# Side-chain changes in a nanobody against a Bacillaceae GAF domain

The site on this target, a GAF domain-containing protein from Bacillaceae, poses a problem of mixed chemistry. Its strands and adjoining loops place aromatic and aliphatic side chains beside amides and charges, so a binder has to cover greasy surface while compensating the polar groups it takes away from water. The binder here is a 118-residue nanobody. Every structure is predicted and every binding outcome is inferred from those predictions, with nothing measured.

Target sequence: MTISTDLASIHILSSVYQSNNISEICLKTVKTLCEKVDYINWAGIYLHENEETRLHASAGDGENMQSQLAFPIKNRNEEIGVLVVKSRQWIVFDVTDVSTLETVAFELGELCT

Starting nanobody: QVQLVESGGGLVQAGGSLRLSCAASRSSARIIDVGWYRQAPGKQRELVADITSEDKISYADSVKGRFTIARDNAKNTAYLQMNSLKPEDTAVYYCNALVRYSSYGFLWGQGTQVTVSS

In silico complex, binder last:
């Protein structure tokens, strides 16, 4: 079943309340985005550790992507990673998508204490 | 300001080879994921090849076996080796990368023209 990005974010944020494991939350986040939002074909969360940025969790198929957005993940003004979403559709992400995904990235950053 | 800069384009005969390079204008701007796209006149831009920070590579079907993407993390540079070039490969080639500078973001280069004559 596909839903709007803002409804998908509600599912993600409710899972935040249900888990203390950041890796589990990251995986659930990317899976929910790809499963619930039909134009999000790939999603990934990169974390910055030991002066390197590495892919921590991902979902979807990354081939033939036409559009993409990146949302920095911050904890206490420190960028600790980035949420990336990609679509096979050209010019598909709108201002509501941006605002909603910024909120998801913000909440992910609050969890990384 | 940070920009991605492509180089290595030009005019080449069919069957020839070119090597494209993509680098950030600032050495402190770290390239994480990088892809090459191309756009021929009157066509939509298409992904040609990409490589992730975990060295996972994918190619468009039209270039498999002829093009090779690579990265050199020490030089903060990505490359596209294009062999067995065909006239239909004529396009402006753009690099696009996830970059970390003061923040994370996707950057596009301004493009480099590749022209393949028969």
């Amino acid at each position: 079943m596909t839903i709007s990005t803002d409804l998908a974010s509600i599912h993600i944020l409710s899972s935040v309340y249900q888990s203390n494991n950041i890796s589990e939350i990251c995986l659930k986040t990317v899976k929910t985005l790809c499963e619930k939002v039909d134009y999000i074909n790939w999603a990934g969360i990169y974390l910055h550790e030991n002066e390197e940025t590495r892919l921590h969790a991902s979902a979807g198929d990354g081939e033939n992507m036409q559009s993409q957005l990146a949302f920095p993940i911050k904890n206490r003004n420190e960028e600790i990673g980035v949420l990336v979403v990609k679509s096979r559709q050209w010019i598909v992400f709108d201002v509501t998508d941006v605002s909603t995904l910024e909120t998801v990235a913000f909440e992910l950053g609050e969890l990384c204490t | 300001q940070v920009q991605l800069v492509e180089s290595g384009g030009g005019l080449v005969q069919a069957g020839g080879s070119l090597r494209l390079s993509c680098a950030a204008s600032r050495s402190s701007a770290r390239i994480i994921d990088v892809g090459w796209y191309r756009q021929a006149p009157g066509k939509q831009r298409e992904l040609v090849a990409d490589i992730t920070s975990e060295d996972k590579i994918s190619y468009a079907d039209s270039v498999k076996g002829r093009f090779t993407i690579a990265r050199d993390n020490a030089k903060n540079t990505a490359y596209l080796q294009m062999n067995s070039l065909k006239p239909e490969d004529t396009a402006v080639y753009y690099c696009n990368a996830l970059v970390r500078y003061s923040s994370y973001g996707f950057l596009w280069g301004q493009g480099t023209q590749v022209t393949v004559s028969s």

Numbering is sequential along each chain and follows no antibody scheme. Each candidate is made from, and compared with, the best design so far, called the baseline.

1. The first candidate changes D to Y at position 33 in CDR1, and S to P at 103 and F to V at 106 in CDR3. This variant loses a great deal of predicted affinity. In the baseline, D33 hydrogen-bonds to target Y46, S103 hydrogen-bonds to target E79, and F106 lies against target Q68, L69, A70 and V84. Proline has no hydroxyl and valine lacks the ring's reach, but the candidate cannot be placed reliably, so the cause stays open.

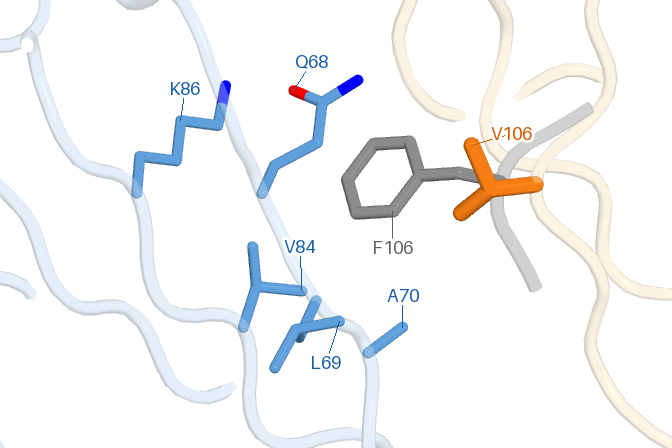
F to V at position 106, laid onto the earlier pose near target Q68, L69, A70 and V84, with the old side chain gray, the new one orange and target residues blue. Only one of the repeated predictions is pictured each time, with dashes for its possible hydrogen bonds; the text goes by what most predictions agree on, which may be fewer bonds.

2. It would seem that changing R to N at position 100, S to Y at 103 and F to H at 106 leaves predicted affinity far lower. Baseline R100 rests against target H48, which a shorter asparagine might not reach. Histidine keeps a ring at 106 but is more polar, perhaps a poor match for target A70 and V84. No dependable pose is available to check either idea.

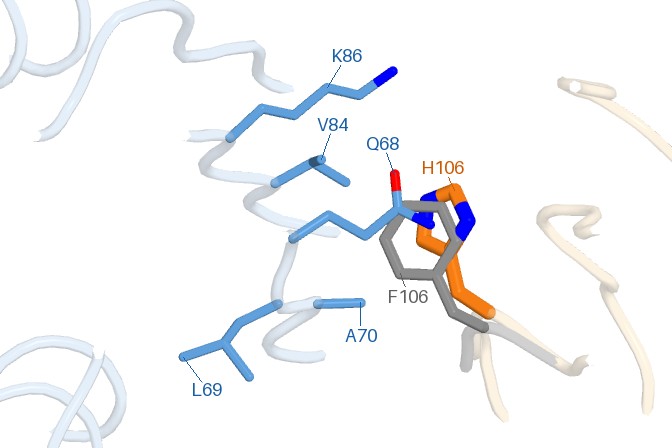
F to H at position 106, laid onto the earlier pose beside target Q68, L69, A70 and V84.

3. Changing R to Y at position 100, Y to V at 104 and G to L at 105 renders the nanobody a much less potent binder in the prediction. Baseline Y104 covers target T53, P72, E79, G81 and V82 and hydrogen-bonds to T53. Valine offers neither ring nor hydroxyl, and replacing glycine may restrict the loop, though the new binding mode is too uncertain to apportion blame.

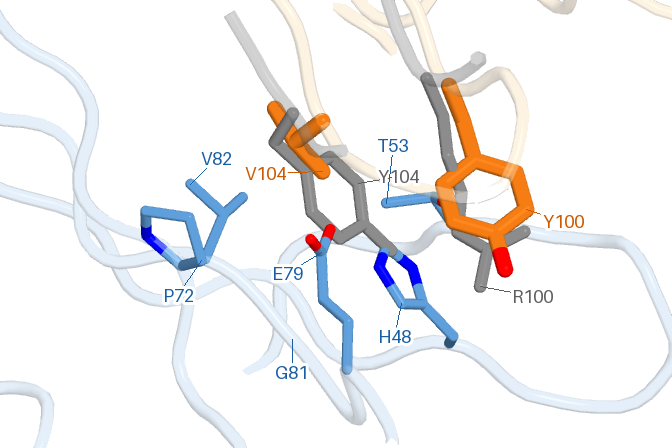
Y to V at position 104 and R to Y at 100, with target H48, T53, P72, E79 and V82.

4. With D to E at position 33, K to M at 56 and Y to H at 104, the binder is predicted to outperform the baseline. E33 keeps the hydrogen bond and packing with target Y46 and adds a salt bridge to target K86, plausibly because the extra methylene extends the carboxylate's reach. Position 56 has no settled contact before or after, H104 gives up the tyrosine's contacts, and S103 releases target E79. Elsewhere, the backbone of binder L47 bonds to target Q66, and R100 engages target E51. The salt bridge is an attractive explanation but is not isolated. All three changes enter the baseline.

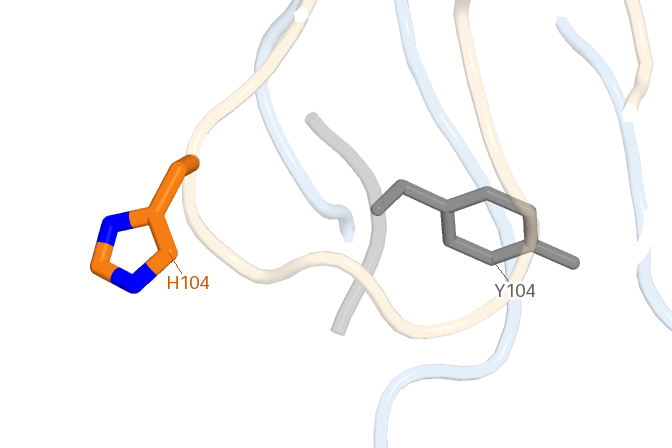
Y to H at position 104, with the old binder laid onto the new pose and no target residue near enough to draw.

5. Once R is changed to F at position 100, the modelled interaction is undermined. Arginine lies against target H48 and E51 and hydrogen-bonds to the E51 backbone. Phenylalanine, which has no side-chain donor, sits against target E79 instead. New hydrogen bonds appear elsewhere, but E33 loses its packing with target Y46 and L47 its bond to target Q66. A long, polar side chain seems to suit this spot better.

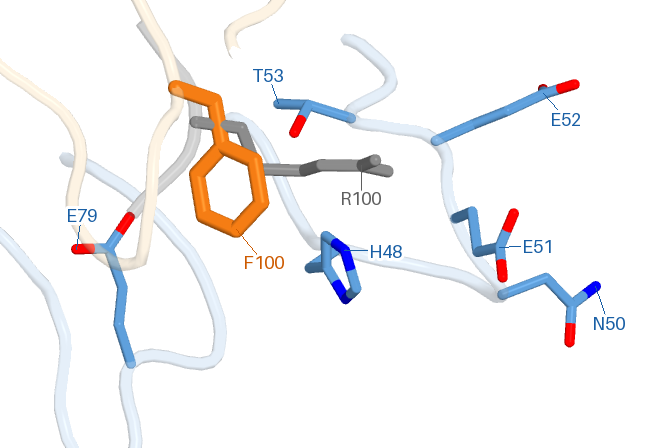
R to F at position 100, among target H48, N50, E51 and E79.

6. After S is changed to T at position 103, the binder is expected to match the baseline in affinity. Serine here only grazes target P72 and E79, and threonine makes no lasting contact, so little appears to be at stake. The baseline keeps serine.

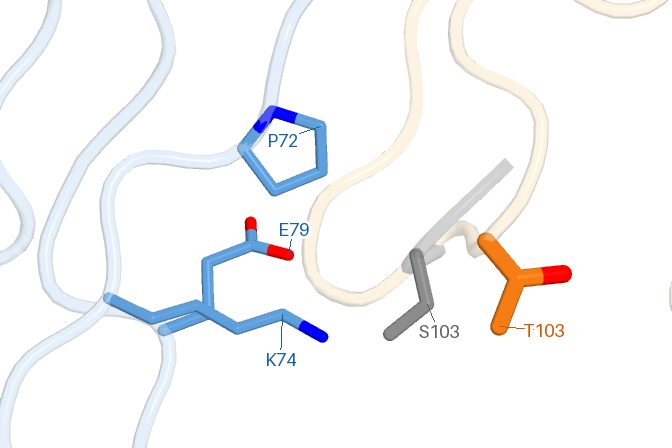
S to T at position 103, near target P72, K74 and E79.

7. The variant with I to H at position 32, R to L at 100 and Y to K at 101 loses predicted affinity heavily. Baseline I32 nestles against target Y46 and T53, while Y101 lies on target H48 and E79 and makes a backbone hydrogen bond to the latter. Replacing them along with R100 probably disturbs a continuous patch, although no trustworthy pose shows how.

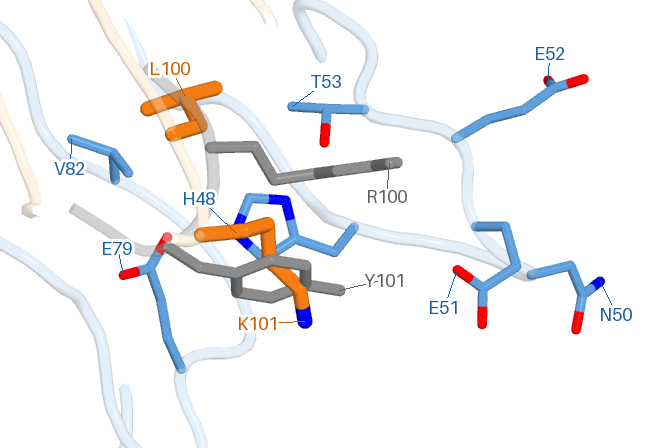
R to L at position 100 and Y to K at 101, with target H48, E51, T53 and E79.

8. Changing Y to V at position 59, S to K at 103 and G to Y at 105 appears to leave computed affinity far lower. The original residues only brush the target, at N64, at P72 and E79, and at A70 respectively, and the candidate finds no convincing placement. Such light contacts do not explain the loss. Candidate 3 also replaces G105, so the loop may depend on glycine's flexibility or small size.

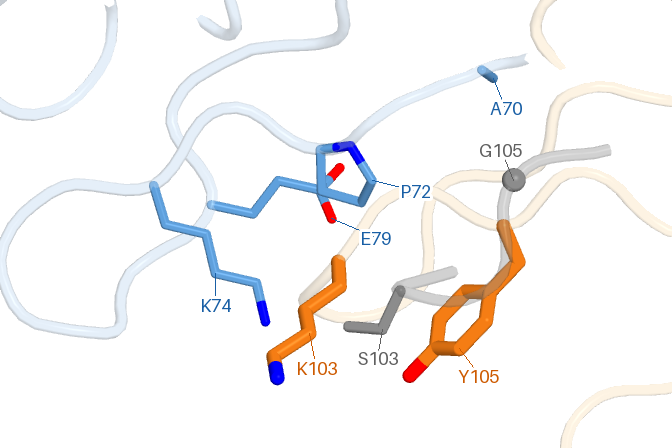
S to K at position 103 and G to Y at 105, laid onto the earlier pose by target A70, P72, K74 and E79.

9. Changing E to Y at position 33, S to Q at 103 and F to S at 106 renders predicted binding much weaker. Tyrosine cannot replace the salt bridge from E33 to target K86, and serine is too small to cover the surface under F106. Either could matter, but the complex is not modelled well enough to say.

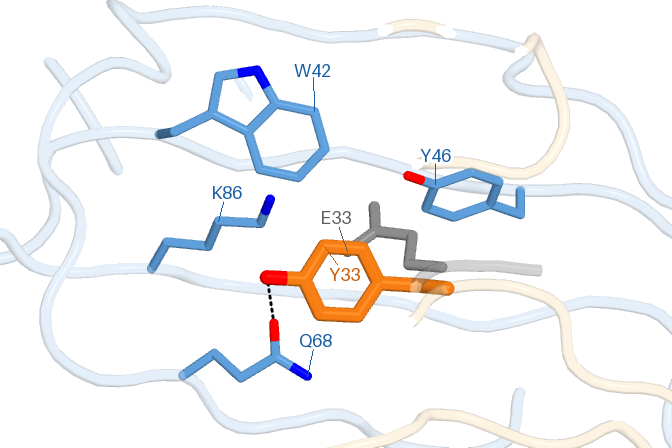
E to Y at position 33, with target W42, Y46, Q68 and K86.

10. Assessed with T to I at position 52 in CDR2, the binder outperforms the baseline in predicted affinity. Threonine has no persistent partner, whereas isoleucine packs against target W42 and K86. A larger, wholly nonpolar side chain presumably suits the indole and the aliphatic stem of the lysine. Binder Y37 also gains a hydrogen bond to the target M65 backbone, while L98 eases off target Y46. This change earns the credit alone and is carried forward.

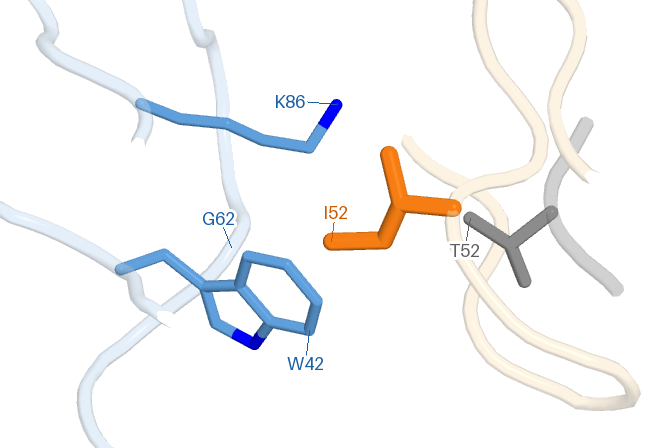
T to I at position 52, beside target W42, G62 and K86.

11. Once R to K at position 30, L to M at 98 and S to G at 102 are made, the predicted interaction weakens. M98 actually packs against target Y46, V82 and V84, which leucine only skims. However, positions 30 and 102 lose their faint contacts, Y37 loses its bond to target M65, and R100 leaves target H48. Closer local packing may come at a cost elsewhere.

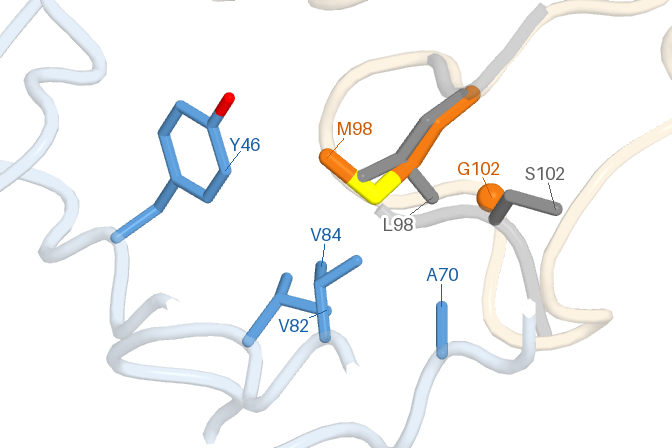
L to M at position 98 and S to G at 102, with target Y46, A70, V82 and V84.

12. After S to N at position 58, S to T at 103 and H to Y at 104, the binder shows a predicted gain in affinity over the baseline. N58 stays against target E63 and adds a hydrogen bond to the target G62 backbone. T103 bonds to target E79. The restored Y104 spans target T53, E79, G81 and V82, with a hydrogen bond to T53 and a backbone one to E79. L98 returns to target Y46, while R100 lets go of target N50 and E51. Since T103 alone is neutral in candidate 6, the gain probably comes from the other changes or from the combination. All three join the baseline.

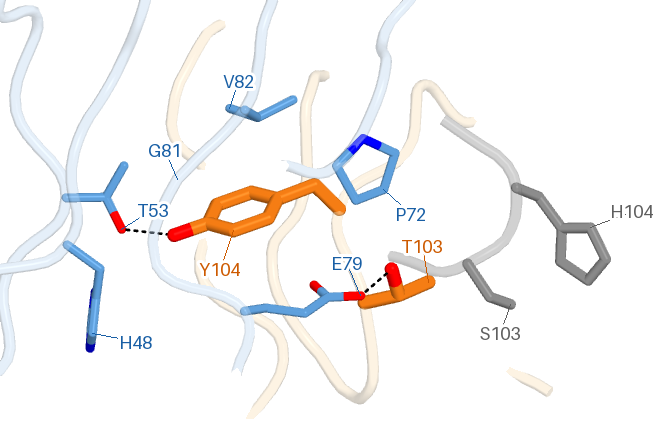
H to Y at position 104 and S to T at 103, with the old binder laid onto the new pose near target T53, E79, G81 and V82.

13. The variant with I to A at position 52, M to F at 56 and T to W at 103 suffers a large loss of predicted affinity. Alanine hardly reaches target W42 and gives up isoleucine's packing with target G62 and K86, and W103 loses the bond to target E79. F56 finds target L55, evidently without compensating. This fits a need for bulk at 52, though the changes are not separated.

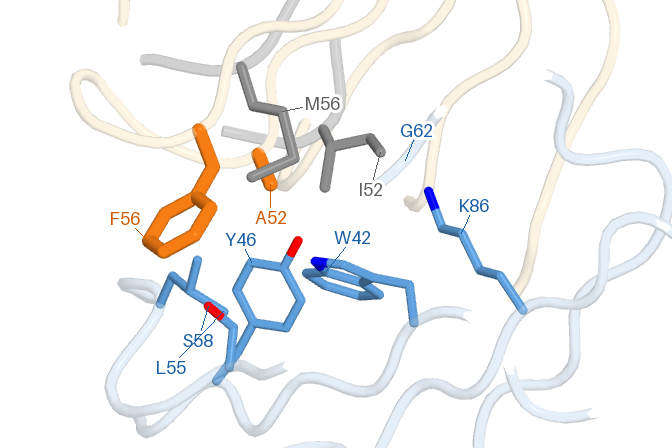
I to A at position 52 and M to F at 56, with target W42, Y46, L55, G62 and K86.

14. It would seem that F to N at position 106 leaves modelled affinity far lower. Asparagine stays against target Q68 and even hydrogen-bonds to it, but abandons target L69, A70 and V84. Along the loop, T103 loses its bond to target E79 and Y104 comes away from target T53. This single change suggests that the phenyl ring both covers nonpolar surface and steadies CDR3.

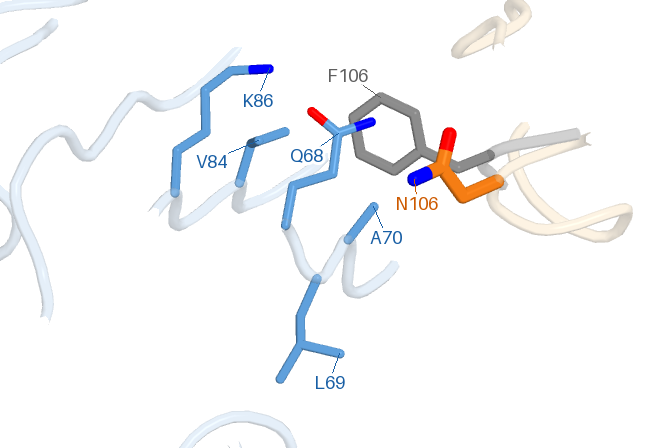
F to N at position 106, with target Q68, L69, A70 and V84.

15. Changing M to N at position 56, R to S at 100 and T to S at 103 renders the binder less potent in the prediction. Position 56 remains marginal, S100 scarcely meets target H48, and S103 drops the bond to target E79. Binder Y101 moves onto those two target residues, but Y104 loses target T53 and binder S53 loses target L55. The smaller side chains may let CDR3 settle less favorably.

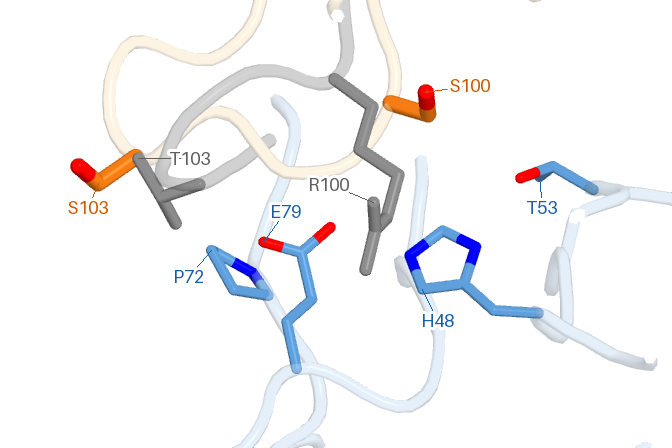
R to S at position 100 and T to S at 103, near target H48, T53, P72 and E79.

16. With T to H at position 103, the binder is predicted to perform like the baseline. Histidine preserves the hydrogen bond to target E79 and adds packing there, and R100 gains a bond to that residue's backbone. The extra contacts bring no evident benefit, so threonine stays.

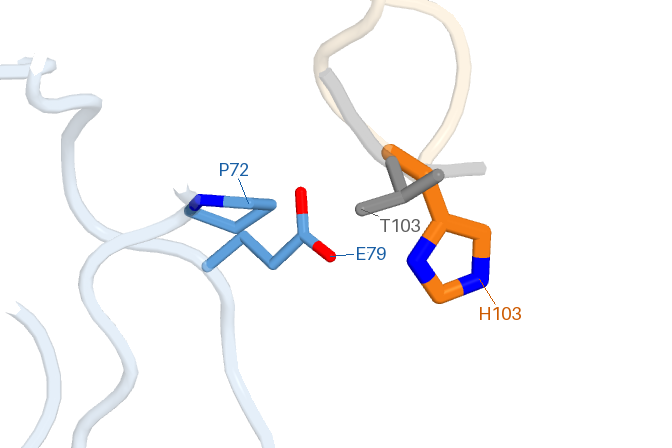
T to H at position 103, beside target P72 and E79.

17. Once E to L at position 33, I to T at 52 and T to S at 103 are made, the computed interaction is severely undermined. L33 still lies against target Y46 but can neither hydrogen-bond to it nor pair with target K86. That lysine instead takes a hydrogen bond from T52, which still touches target W42, and a salt bridge from binder D50. These substitutes apparently fall short, and S103, Y104 and L98 also lose target E79, T53 and Y46 respectively.

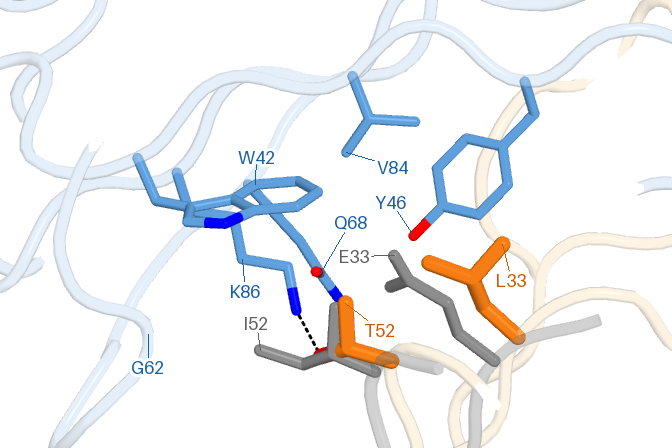
I to T at position 52 and E to L at 33, with target W42, Y46, G62 and K86.

The best design overall is candidate 12, predicted to bind far better than the start. It carries D to E at position 33, T to I at 52, K to M at 56, S to N at 58 and S to T at 103, with position 104 back at tyrosine.

Final nanobody: QVQLVESGGGLVQAGGSLRLSCAASRSSARIIEVGWYRQAPGKQRELVADIISEDMINYADSVKGRFTIARDNAKNTAYLQMNSLKPEDTAVYYCNALVRYSTYGFLWGQGTQVTVSS

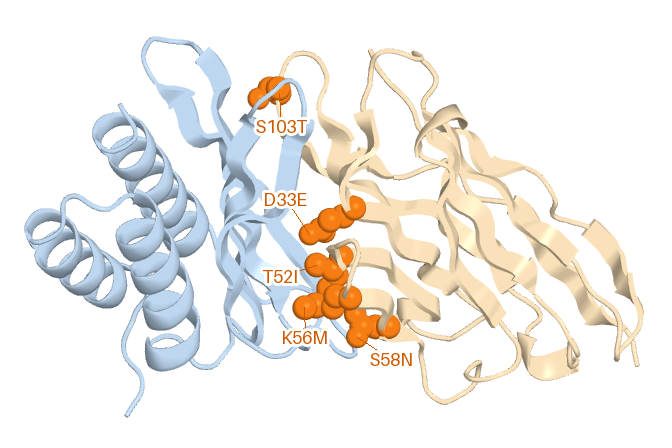
The whole final complex, with the target pale blue, the binder pale orange and the side chains that differ from the start as orange spheres.

The predictions favor a binder that meets the target's W42, Y46 and K86 with both grease and charge. That means isoleucine at position 52, supported by a single change, and glutamate at 33, supported only in combination. In CDR3 they favor phenylalanine at 106 over target L69, A70 and V84, and arginine at 100 beside target H48, each backed by a single replacement that does worse. Tyrosine at 104 covers the surface from target T53 to V82, although an improved candidate manages with histidine. Position 103 accepts either threonine or histidine as a hydrogen-bond partner for target E79.

Around these, the final model uses nonpolar I32 and L98 against target Y46, the amides N58 and N96 for bonds to target G62 and Q68, and framework Q44, R45 and L47 against the target's W90 and N64. The predictions argue against small or polar residues at 106, shrinking 52, removing the charge at 33 or 100 and, more tentatively, putting bulk at 105. They favor keeping the existing packing intact over gaining a hydrogen bond at its expense.